# Nanobody mutations at the surface of a bacterial lipoyl-binding domain

The site on this bacterial lipoyl-binding domain-containing protein mixes aliphatic side chains with acidic ones. A binder has to cover the nonpolar patches without leaving nearby carboxylates and backbone groups short of hydrogen-bond partners. All structures and binding outcomes here are computed predictions, not measurements.

Target sequence: MRSTLKMPKVGDAVDEVVISEIQASIGAKITEGQTLFTVETDKTQVEVPAPFAGTVIEILIAVGDDVRTGAPTLVLEV

Starting nanobody: EVQLQASGGGFVQPGGSLRLSCAASGSIFRTYAMGWFRQAPGKEREFVSAIGASEGGTSYYADSVKGRFTISRDNSKNTVYLQMNSLRAEDTATYYCAPGMYGSGRRSRAYWGQGTQVTVSS

Predicted starting complex, target first:
């Protein structure tokens, strides 16, 4: 089963973030809570964890992208 | 630092077709979905299409090109293609390829290269 992970709401006043790092790799098996990518807001960086275990199938983001809350980021196979 | 170079642009009449190509290093190609973007003079860059890195990867299209454009990839050549059919004047733009679906924001300009010009005019 493939699941498209959406950009979470990282803060109440934050509607858009910048991708500062992508720790996930195509084909990697990841566990719940493992950092998938790191985002940057105006004042801080936030690590985005996997909400469940799976295998990374697609990476739809690239470092430096501006991504809105709710937009697709990765695709996992669970 | 790796730059992506789009090619295959040209001058065509409305209703015509072009195929764009973008080759990248193997590491980028294996890692990311590959995207096509365009920018007309005086306008913001916009998403056109993207295709996932995995075999059988999902294809994504902007509503304005859905049904007219087809994205594909050839992993043996590390190349993504954009087949553009039924071209219209509003498709006139410089076309770029880049990893991901969102294009470069504040930090990713290194991927884009010069782009390739597509001009649709009678």
């Amino acid at each position: 089963m493939r699941s498209t992970l959406k950009m979470p709401k990282v803060g109440d006043a934050v509607d858009e973030v910048v991708i500062s790092e992508i720790q996930a790799s195509i084909g990697a098996k990841i566990t719940e809570g493992q950092t998938l990518f790191t985002v940057e807001t105006d004042k801080t960086q936030v690590e985005v964890p996997a909400p469940f275990a799976g295998t990374v199938i697609e990476i739809l983001i690239a470092v430096g992208d501006d991504v809105r809350t709710g937009a697709p980021t990765l695709v996992l196979e669970v | 630092e790796v730059q992506l170079q789009a090619s295959g642009g040209g001058f065509v009449q409305p209703g015509g077709s072009l195929r764009l190509s973008c080759a990248a290093s193997g590491s980028i190609f294996r890692t990311y979905a590959m995207g096509w973007f365009r920018q007309a003079p005086g306008k913001e860059r916009e998403f056109v299409s993207a295709i996932g890195a995995s075999e059988g990867g999902t294809s994504y299209y902007a509503d304005s090109v859905k049904g007219r454009f087809t994205i594909s990839r050839d992993n043996s050549k590390n190349t993504v293609y954009l087949q553009m059919n039924s071209l219209r004047a509003e498709d006139t733009a410089t076309y770029y390829c880049a990893p991901g679906m969102y294009g470069s924001g504040r930090r990713s300009r290194a991927y884009w290269g010069q782009g390739t010009q597509v001009t649709v005019s009678s």

Numbering is sequential along each chain, not by an antibody scheme, and residues belong to the binder unless marked as the target's. Each variant is made from, and compared with, the parent sequence, the best design so far.

In the starting model, Ala33 (CDR1) and Met101 (CDR3) form backbone hydrogen bonds with target Ile59 and Leu60, respectively. CDR2 meets target Glu58, while Arg106 and Arg107 form salt bridges with target Asp66 and Glu40.

## S54Y and M101P

S54Y with M101P is expected to weaken binding greatly, and no reliable complex emerges. In the parent, Ser54 hydrogen-bonds to target Glu58, and Met101 meets target Leu60 through both backbone and side chain. Proline lacks an amide hydrogen and could disrupt that pairing, although the bulky tyrosine may also contribute.

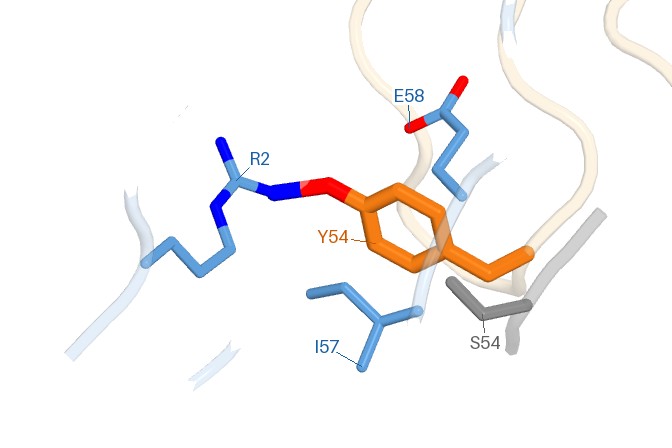
S54Y near target Arg2, Ile57 and Glu58, with the old side chain gray, the new one orange and target residues blue. Throughout, dashed lines are the polar contacts of just the one model drawn; only those that persist from model to model count as bonds in the text.

## M101V and G103M

With M101V and G103M, the binder is predicted to rank far below the parent, and its placement is uncertain. Valine keeps the amide hydrogen but may not reach across target Leu60 as methionine does. Gly103, which only grazes target Asp65, may also have little room for a side chain.

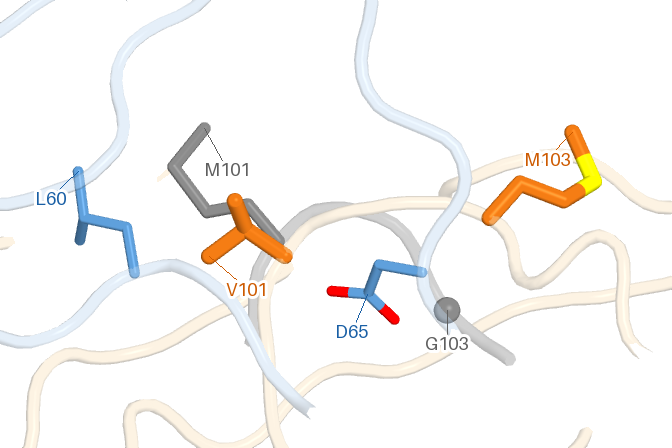
M101V and G103M beside target Leu60 and Asp65.

## S104V and S108T

When S104V and S108T are present in CDR3, the modelled hold on the target stays about the same. Val104 brushes target Asp65 as serine did, and Thr108 settles against target Gly64. Ser54 gains a hydrogen bond to the target Ile57 backbone, while Arg107 loses its salt bridge, which therefore appears dispensable.

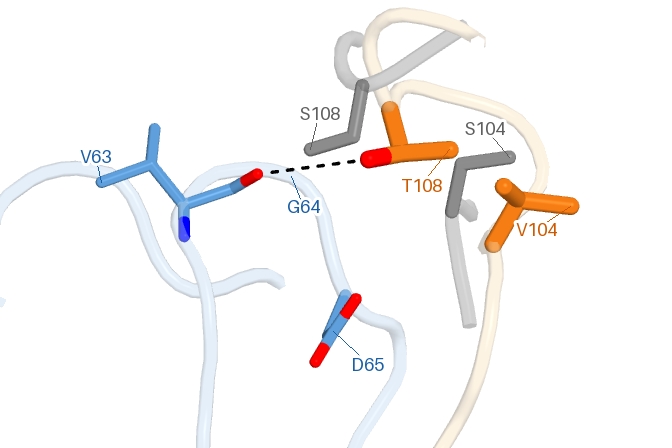
S108T and S104V near target Val63, Gly64 and Asp65.

## R30K and G57R

R30K and G57R leave predicted binding steady. Lys30 in CDR1, like arginine, skims target Ile26. Arg57 in CDR2 lies near target Arg2 and Glu58 but forms no salt bridge. New hydrogen bonds, from Ser54 to the target Ile57 backbone and from the Gly56 backbone to target Arg2, bring no net benefit.

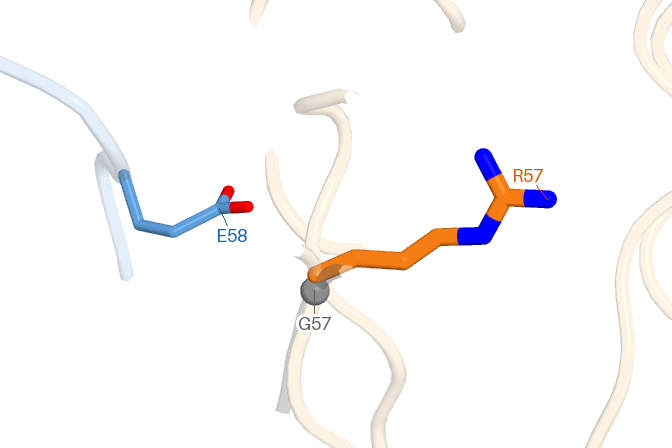
G57R beside target Glu58.

## T31K and S54A

T31K with S54A is expected to leave binding essentially unchanged. Position 31 stays at the margin of target Ile26 and Ile59. Ala54 trades the serine's hydrogen bond to target Glu58 for nonpolar contact with target Ile57, and Tyr32 loses contact with target Ala62. The serine hydroxyl seems inessential.

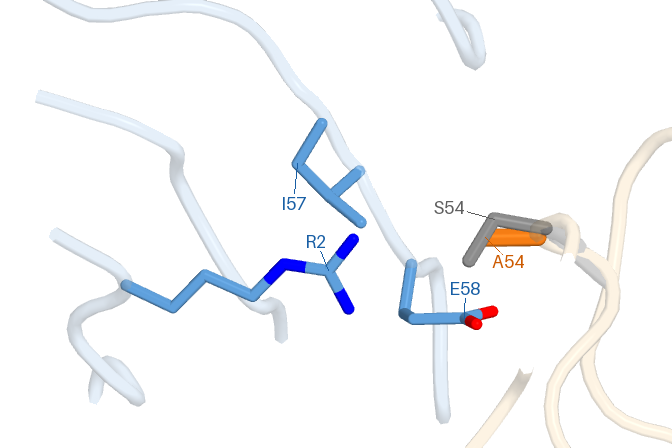
S54A near target Arg2, Ile57 and Glu58.

## G56S and G100K

With G56S and G100K, predicted binding falls far below the parent's, and no dependable pose remains. Gly56 lies at the edge of target Arg2, and Gly100 beside target Leu60 and Ile61. A lysine next to Met101 could crowd the backbone pairing, though either glycine may be needed for loop shape.

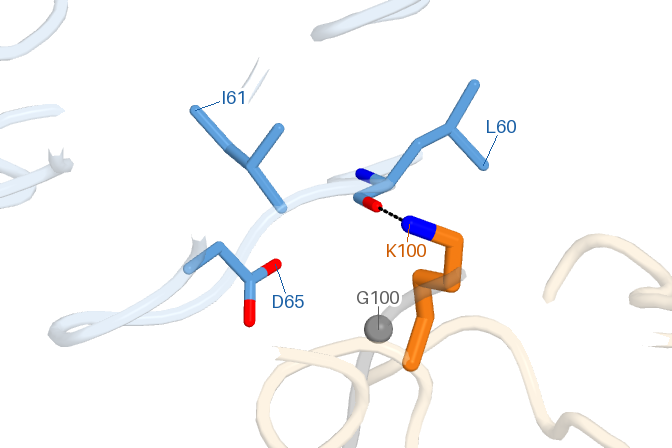
G100K near target Leu60, Ile61 and Asp65.

## T31Y and Y102V

Given T31Y and Y102V, the modelled hold loosens sharply, leaving no credible docking. Thr31 is peripheral, whereas Tyr102 lies against target Ile61, Asp65, Val67, Ala71 and Pro72 and hydrogen-bonds to the backbone of that proline. Valine has neither the ring nor the hydroxyl, making Y102V the likelier cause.

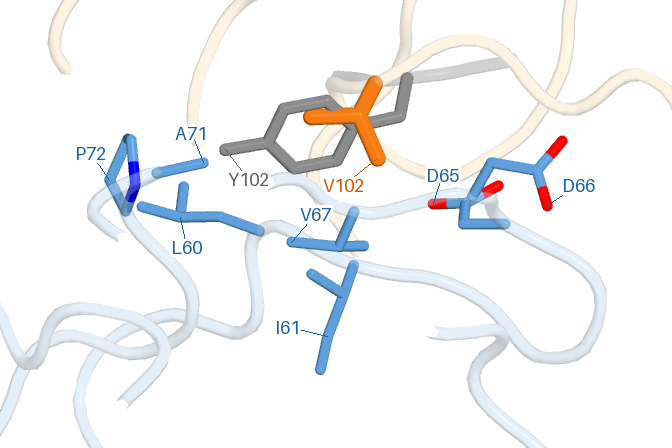
Y102V among target Leu60, Ile61, Asp65, Asp66, Val67, Ala71 and Pro72.

## R30H and G100Y

R30H and G100Y produce a steep drop in predicted binding, and the complex cannot be placed with confidence. Arg30 only skims target Ile26. As with lysine, a large side chain at position 100 plausibly keeps CDR3 from lying against target Leu60 and Ile61.

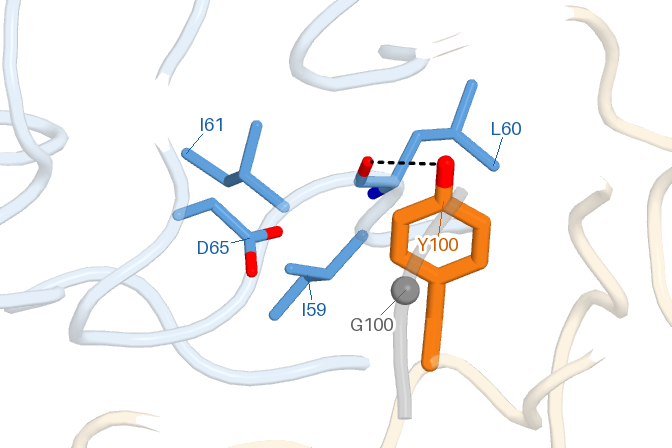
G100Y near target Ile59, Leu60, Ile61 and Asp65.

## G57K and S108Y

G57K with S108Y is expected to have little effect on binding. Lys57 remains only loosely in touch with target Glu58. Ser108 grazes target Val63, Gly64 and Asp65, but Tyr108 makes no consistent contact, so its ring probably stays outside the interface.

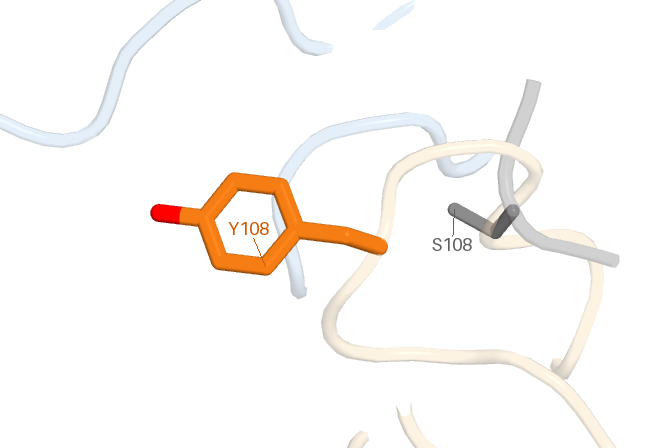
S108Y, with the old binder laid onto the new pose and no target residue close enough to draw.

## T31I and R106K

With T31I and R106K, the binder is predicted to rank alongside the parent. Ile31 remains marginal to target Ile26 and Ile59 despite its greater hydrophobicity. Lys106 keeps the positive charge but not the salt bridge to target Asp66, suggesting that this ion pair adds little.

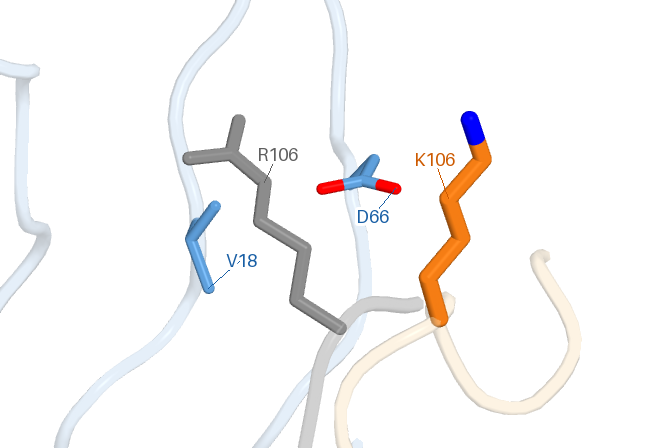
R106K near target Val18 and Asp66.

## A53S and G57P

When A53S and G57P are present, the modelled hold tightens, and this variant becomes the parent sequence. Both new residues touch the target only lightly, and position 53 loses its backbone hydrogen bond to target Glu58. However, Ser54 now rests against that glutamate, and both Ser54 and the Glu55 backbone hydrogen-bond to target Arg2. Proline may stiffen CDR2 in a useful shape, but the two mutations are not tested separately.

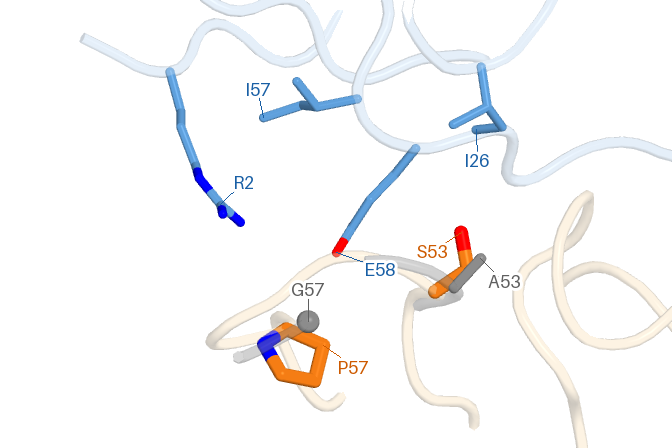
A53S and G57P near target Arg2, Ile26, Ile57 and Glu58.

## S104G and S108T

S104G and S108T raise predicted binding, and both are carried forward. Where serine only brushed target Asp65, Gly104 forms a backbone hydrogen bond to it. Thr108 keeps light contact with target Val63 and Gly64. S108T gave no gain alongside S104V in an earlier parent, which points tentatively to glycine letting the loop approach more closely.

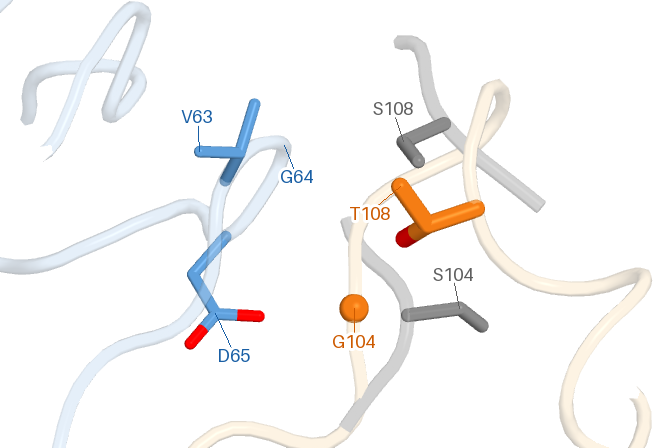
S108T and S104G near target Val63, Gly64 and Asp65.

## Y32V and T58I

Y32V with T58I is expected to strengthen binding, and the pair enters the parent sequence. Val32 keeps the tyrosine's contact with target Ile59 but gives up target Ile61 and Ala62. Position 58, previously marginal, now lies against target Glu58 and Val75 and makes a backbone hydrogen bond to the glutamate.

Ser53 also gains a backbone bond to target Glu58, while the Ser54 and Glu55 contacts gained with A53S and G57P are lost. Isoleucine's nonpolar bulk suits target Val75 and may explain the improvement, though the smaller Val32 could contribute.

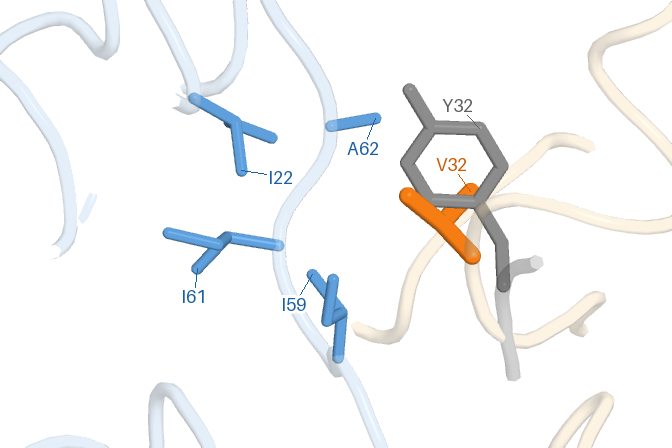
Y32V near target Ile22, Ile59, Ile61 and Ala62.

## R30W and Y102K

With R30W and Y102K, the binder is predicted to rank below the parent. Trp30 still only skims target Ile26. Lys102 lies against target Asp65 and Asp66 and hydrogen-bonds to the latter's backbone, abandoning the tyrosine's contacts with target Ile61, Val67, Ala71 and Pro72. Arg106 gains contact with target Asp66, but Gly105 loses its backbone bond to target Gly64. Positive charge appears a poor substitute for aromatic packing here.

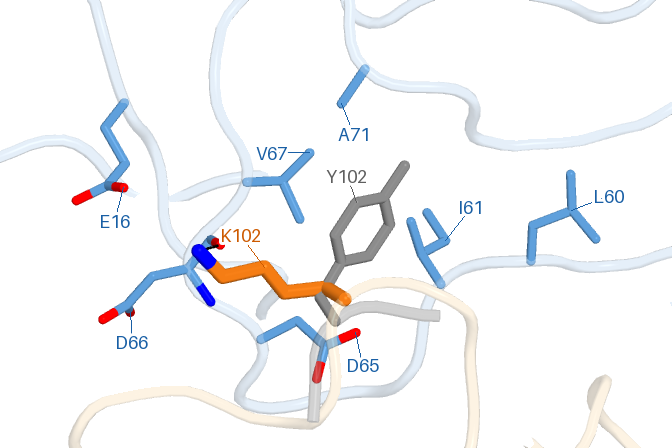
Y102K with surrounding target residues, including Ile61, Asp65, Asp66, Val67 and Ala71.

## V32W and S53K

Given V32W and S53K, the modelled hold loosens greatly. Trp32 contacts target Ile22 and Ala62 instead of Ile59. Lys53 keeps the backbone bond to target Glu58 and leans on target Ile26, while Ile58 loses target Val75. The larger side chains may push CDR1 and CDR2 out of position.

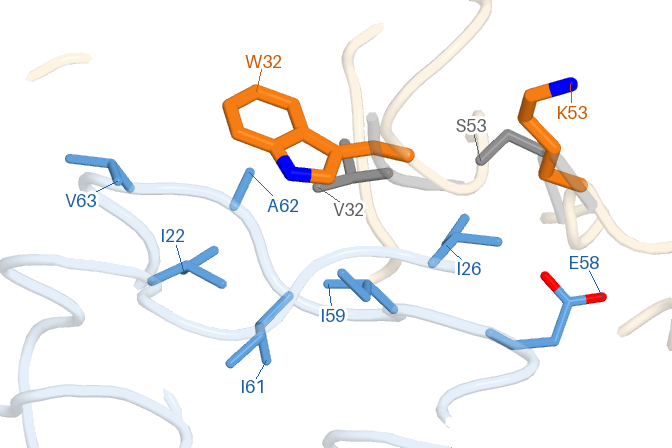
V32W and S53K with nearby target residues, including Ile22, Ile26, Glu58, Ile59 and Ala62.

## V32Y and G104Y

V32Y and G104Y lower predicted binding. Tyr32 recovers contact with target Ile61 and Ala62, and Arg107 reaches target Val18. Tyr104, however, only grazes target Gly64 and Asp65, without the glycine's backbone hydrogen bond. That loss may outweigh the added contacts, or the ring at position 32 may itself be unfavorable.

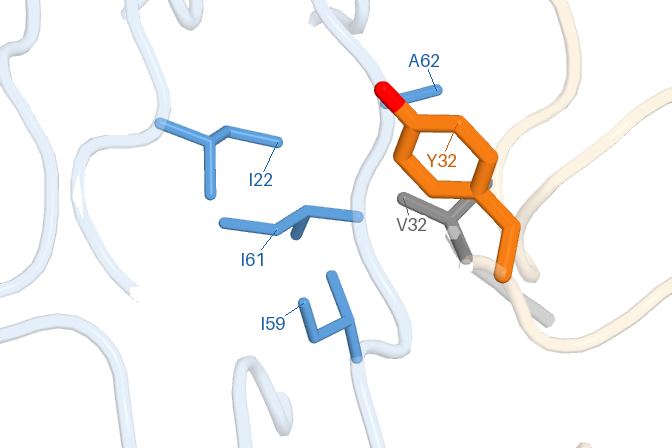
V32Y near target Ile22, Ile59, Ile61 and Ala62.

## G104S and G105S

G104S with G105S is expected to weaken binding. The parent's backbone hydrogen bonds, from Gly104 to target Asp65 and from Gly105 to target Gly64, give way to glancing contacts. Even small side chains seem to hinder this turn, perhaps because it uses backbone angles best suited to glycine.

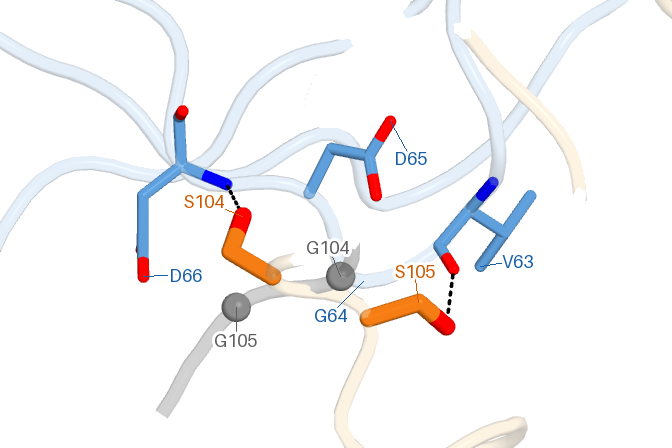
G105S and G104S near target Val63, Gly64, Asp65 and Asp66.

## G100D and R106N

With G100D and R106N, predicted binding falls far below the parent's, with no trustworthy pose. Arg106 is by now only in light contact with target Asp66, whereas Gly100 borders target Leu60, Ile61 and Ala62. Basic, aromatic and acidic replacements at position 100 all accompany large losses, which suggests a lack of space, although each comes with a second mutation.

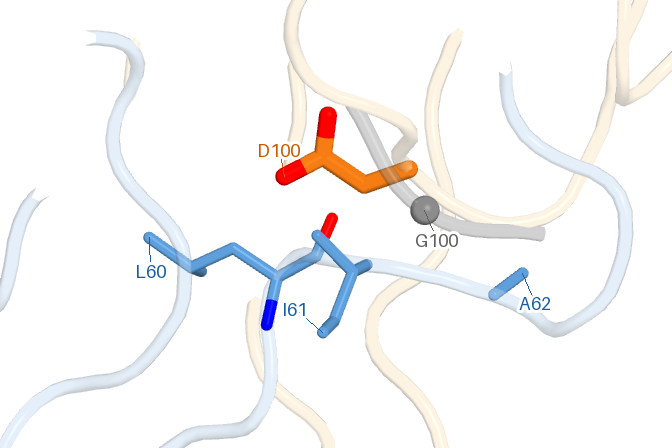
G100D near target Leu60, Ile61 and Ala62, with the variant laid onto the earlier design's pose.

## P57R and G104N

When P57R and G104N are present, the modelled hold loosens sharply. Arg57, like proline, only brushes target Glu58. Asn104 shifts from target Asp65 to Asp66, hydrogen-bonding to its backbone, and Gly105 loses its bond to target Gly64. Ser54 and Gly56 gain hydrogen bonds to target Ile57 and Arg2, respectively, but these do not compensate. A disturbed CDR3 turn and a more flexible CDR2 may both contribute.

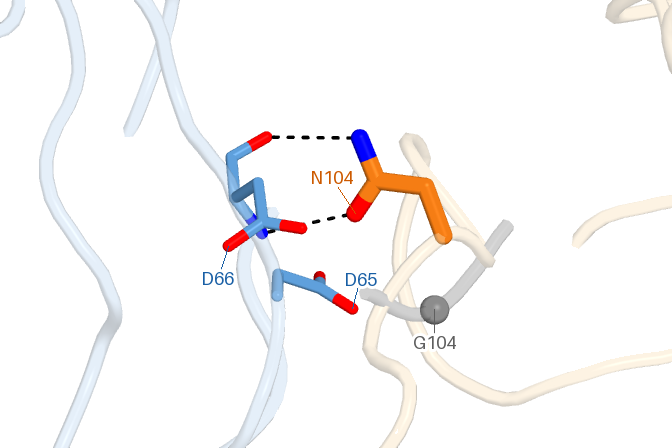
G104N beside target Asp65 and Asp66.

## The final design and what the target favors

The best design carries Y32V, A53S, G57P, T58I, S104G and S108T. It is predicted to bind far better than the starting nanobody, with moderate confidence in the modelled interface.

Final sequence: EVQLQASGGGFVQPGGSLRLSCAASGSIFRTVAMGWFRQAPGKEREFVSAIGSSEGPISYYADSVKGRFTISRDNSKNTVYLQMNSLRAEDTATYYCAPGMYGGGRRTRAYWGQGTQVTVSS

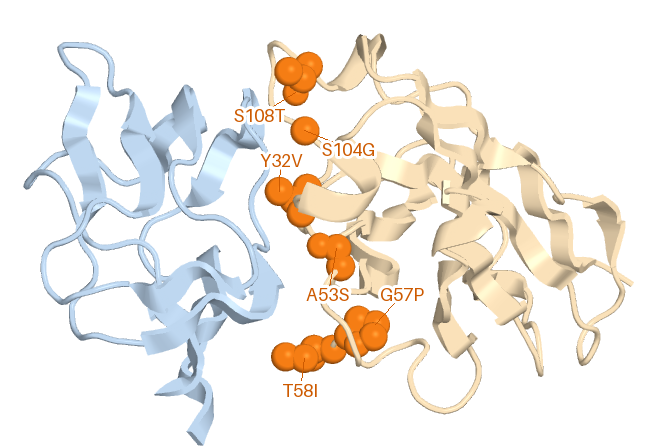
The final complex, with the target pale blue, the binder pale orange and side chains that differ from the start as orange spheres.

The predictions favor close backbone contact along the target from Glu58 to Asp65. Ser53, Ser54 and Ile58 bond to target Glu58, Ala33 and Met101 pair with target Ile59 and Leu60, and Gly104 and Gly105 bond to target Asp65 and Gly64. Glycine is preferred at positions 100, 104 and 105, presumably for close approach, and proline at 57 may steady CDR2.

Nonpolar contacts complete the interface: Met101 and framework Tyr60 on target Leu60, Pro99 on target Ala62, a compact valine at 32 on target Ile59, and isoleucine at 58 on target Val75. Position 102 favors tyrosine, which covers target Ile61, Val67 and Ala71 and hydrogen-bonds to the target Pro72 backbone.

Because mutations come in pairs, these preferences remain inferences. The predictions argue against adding side chains to the CDR3 glycines, replacing Met101 or Tyr102, or enlarging positions 32 and 53 together. Positions 30, 31 and 108 tolerate some variety, and added positive charge brings no predicted gain despite the target's acidic surface.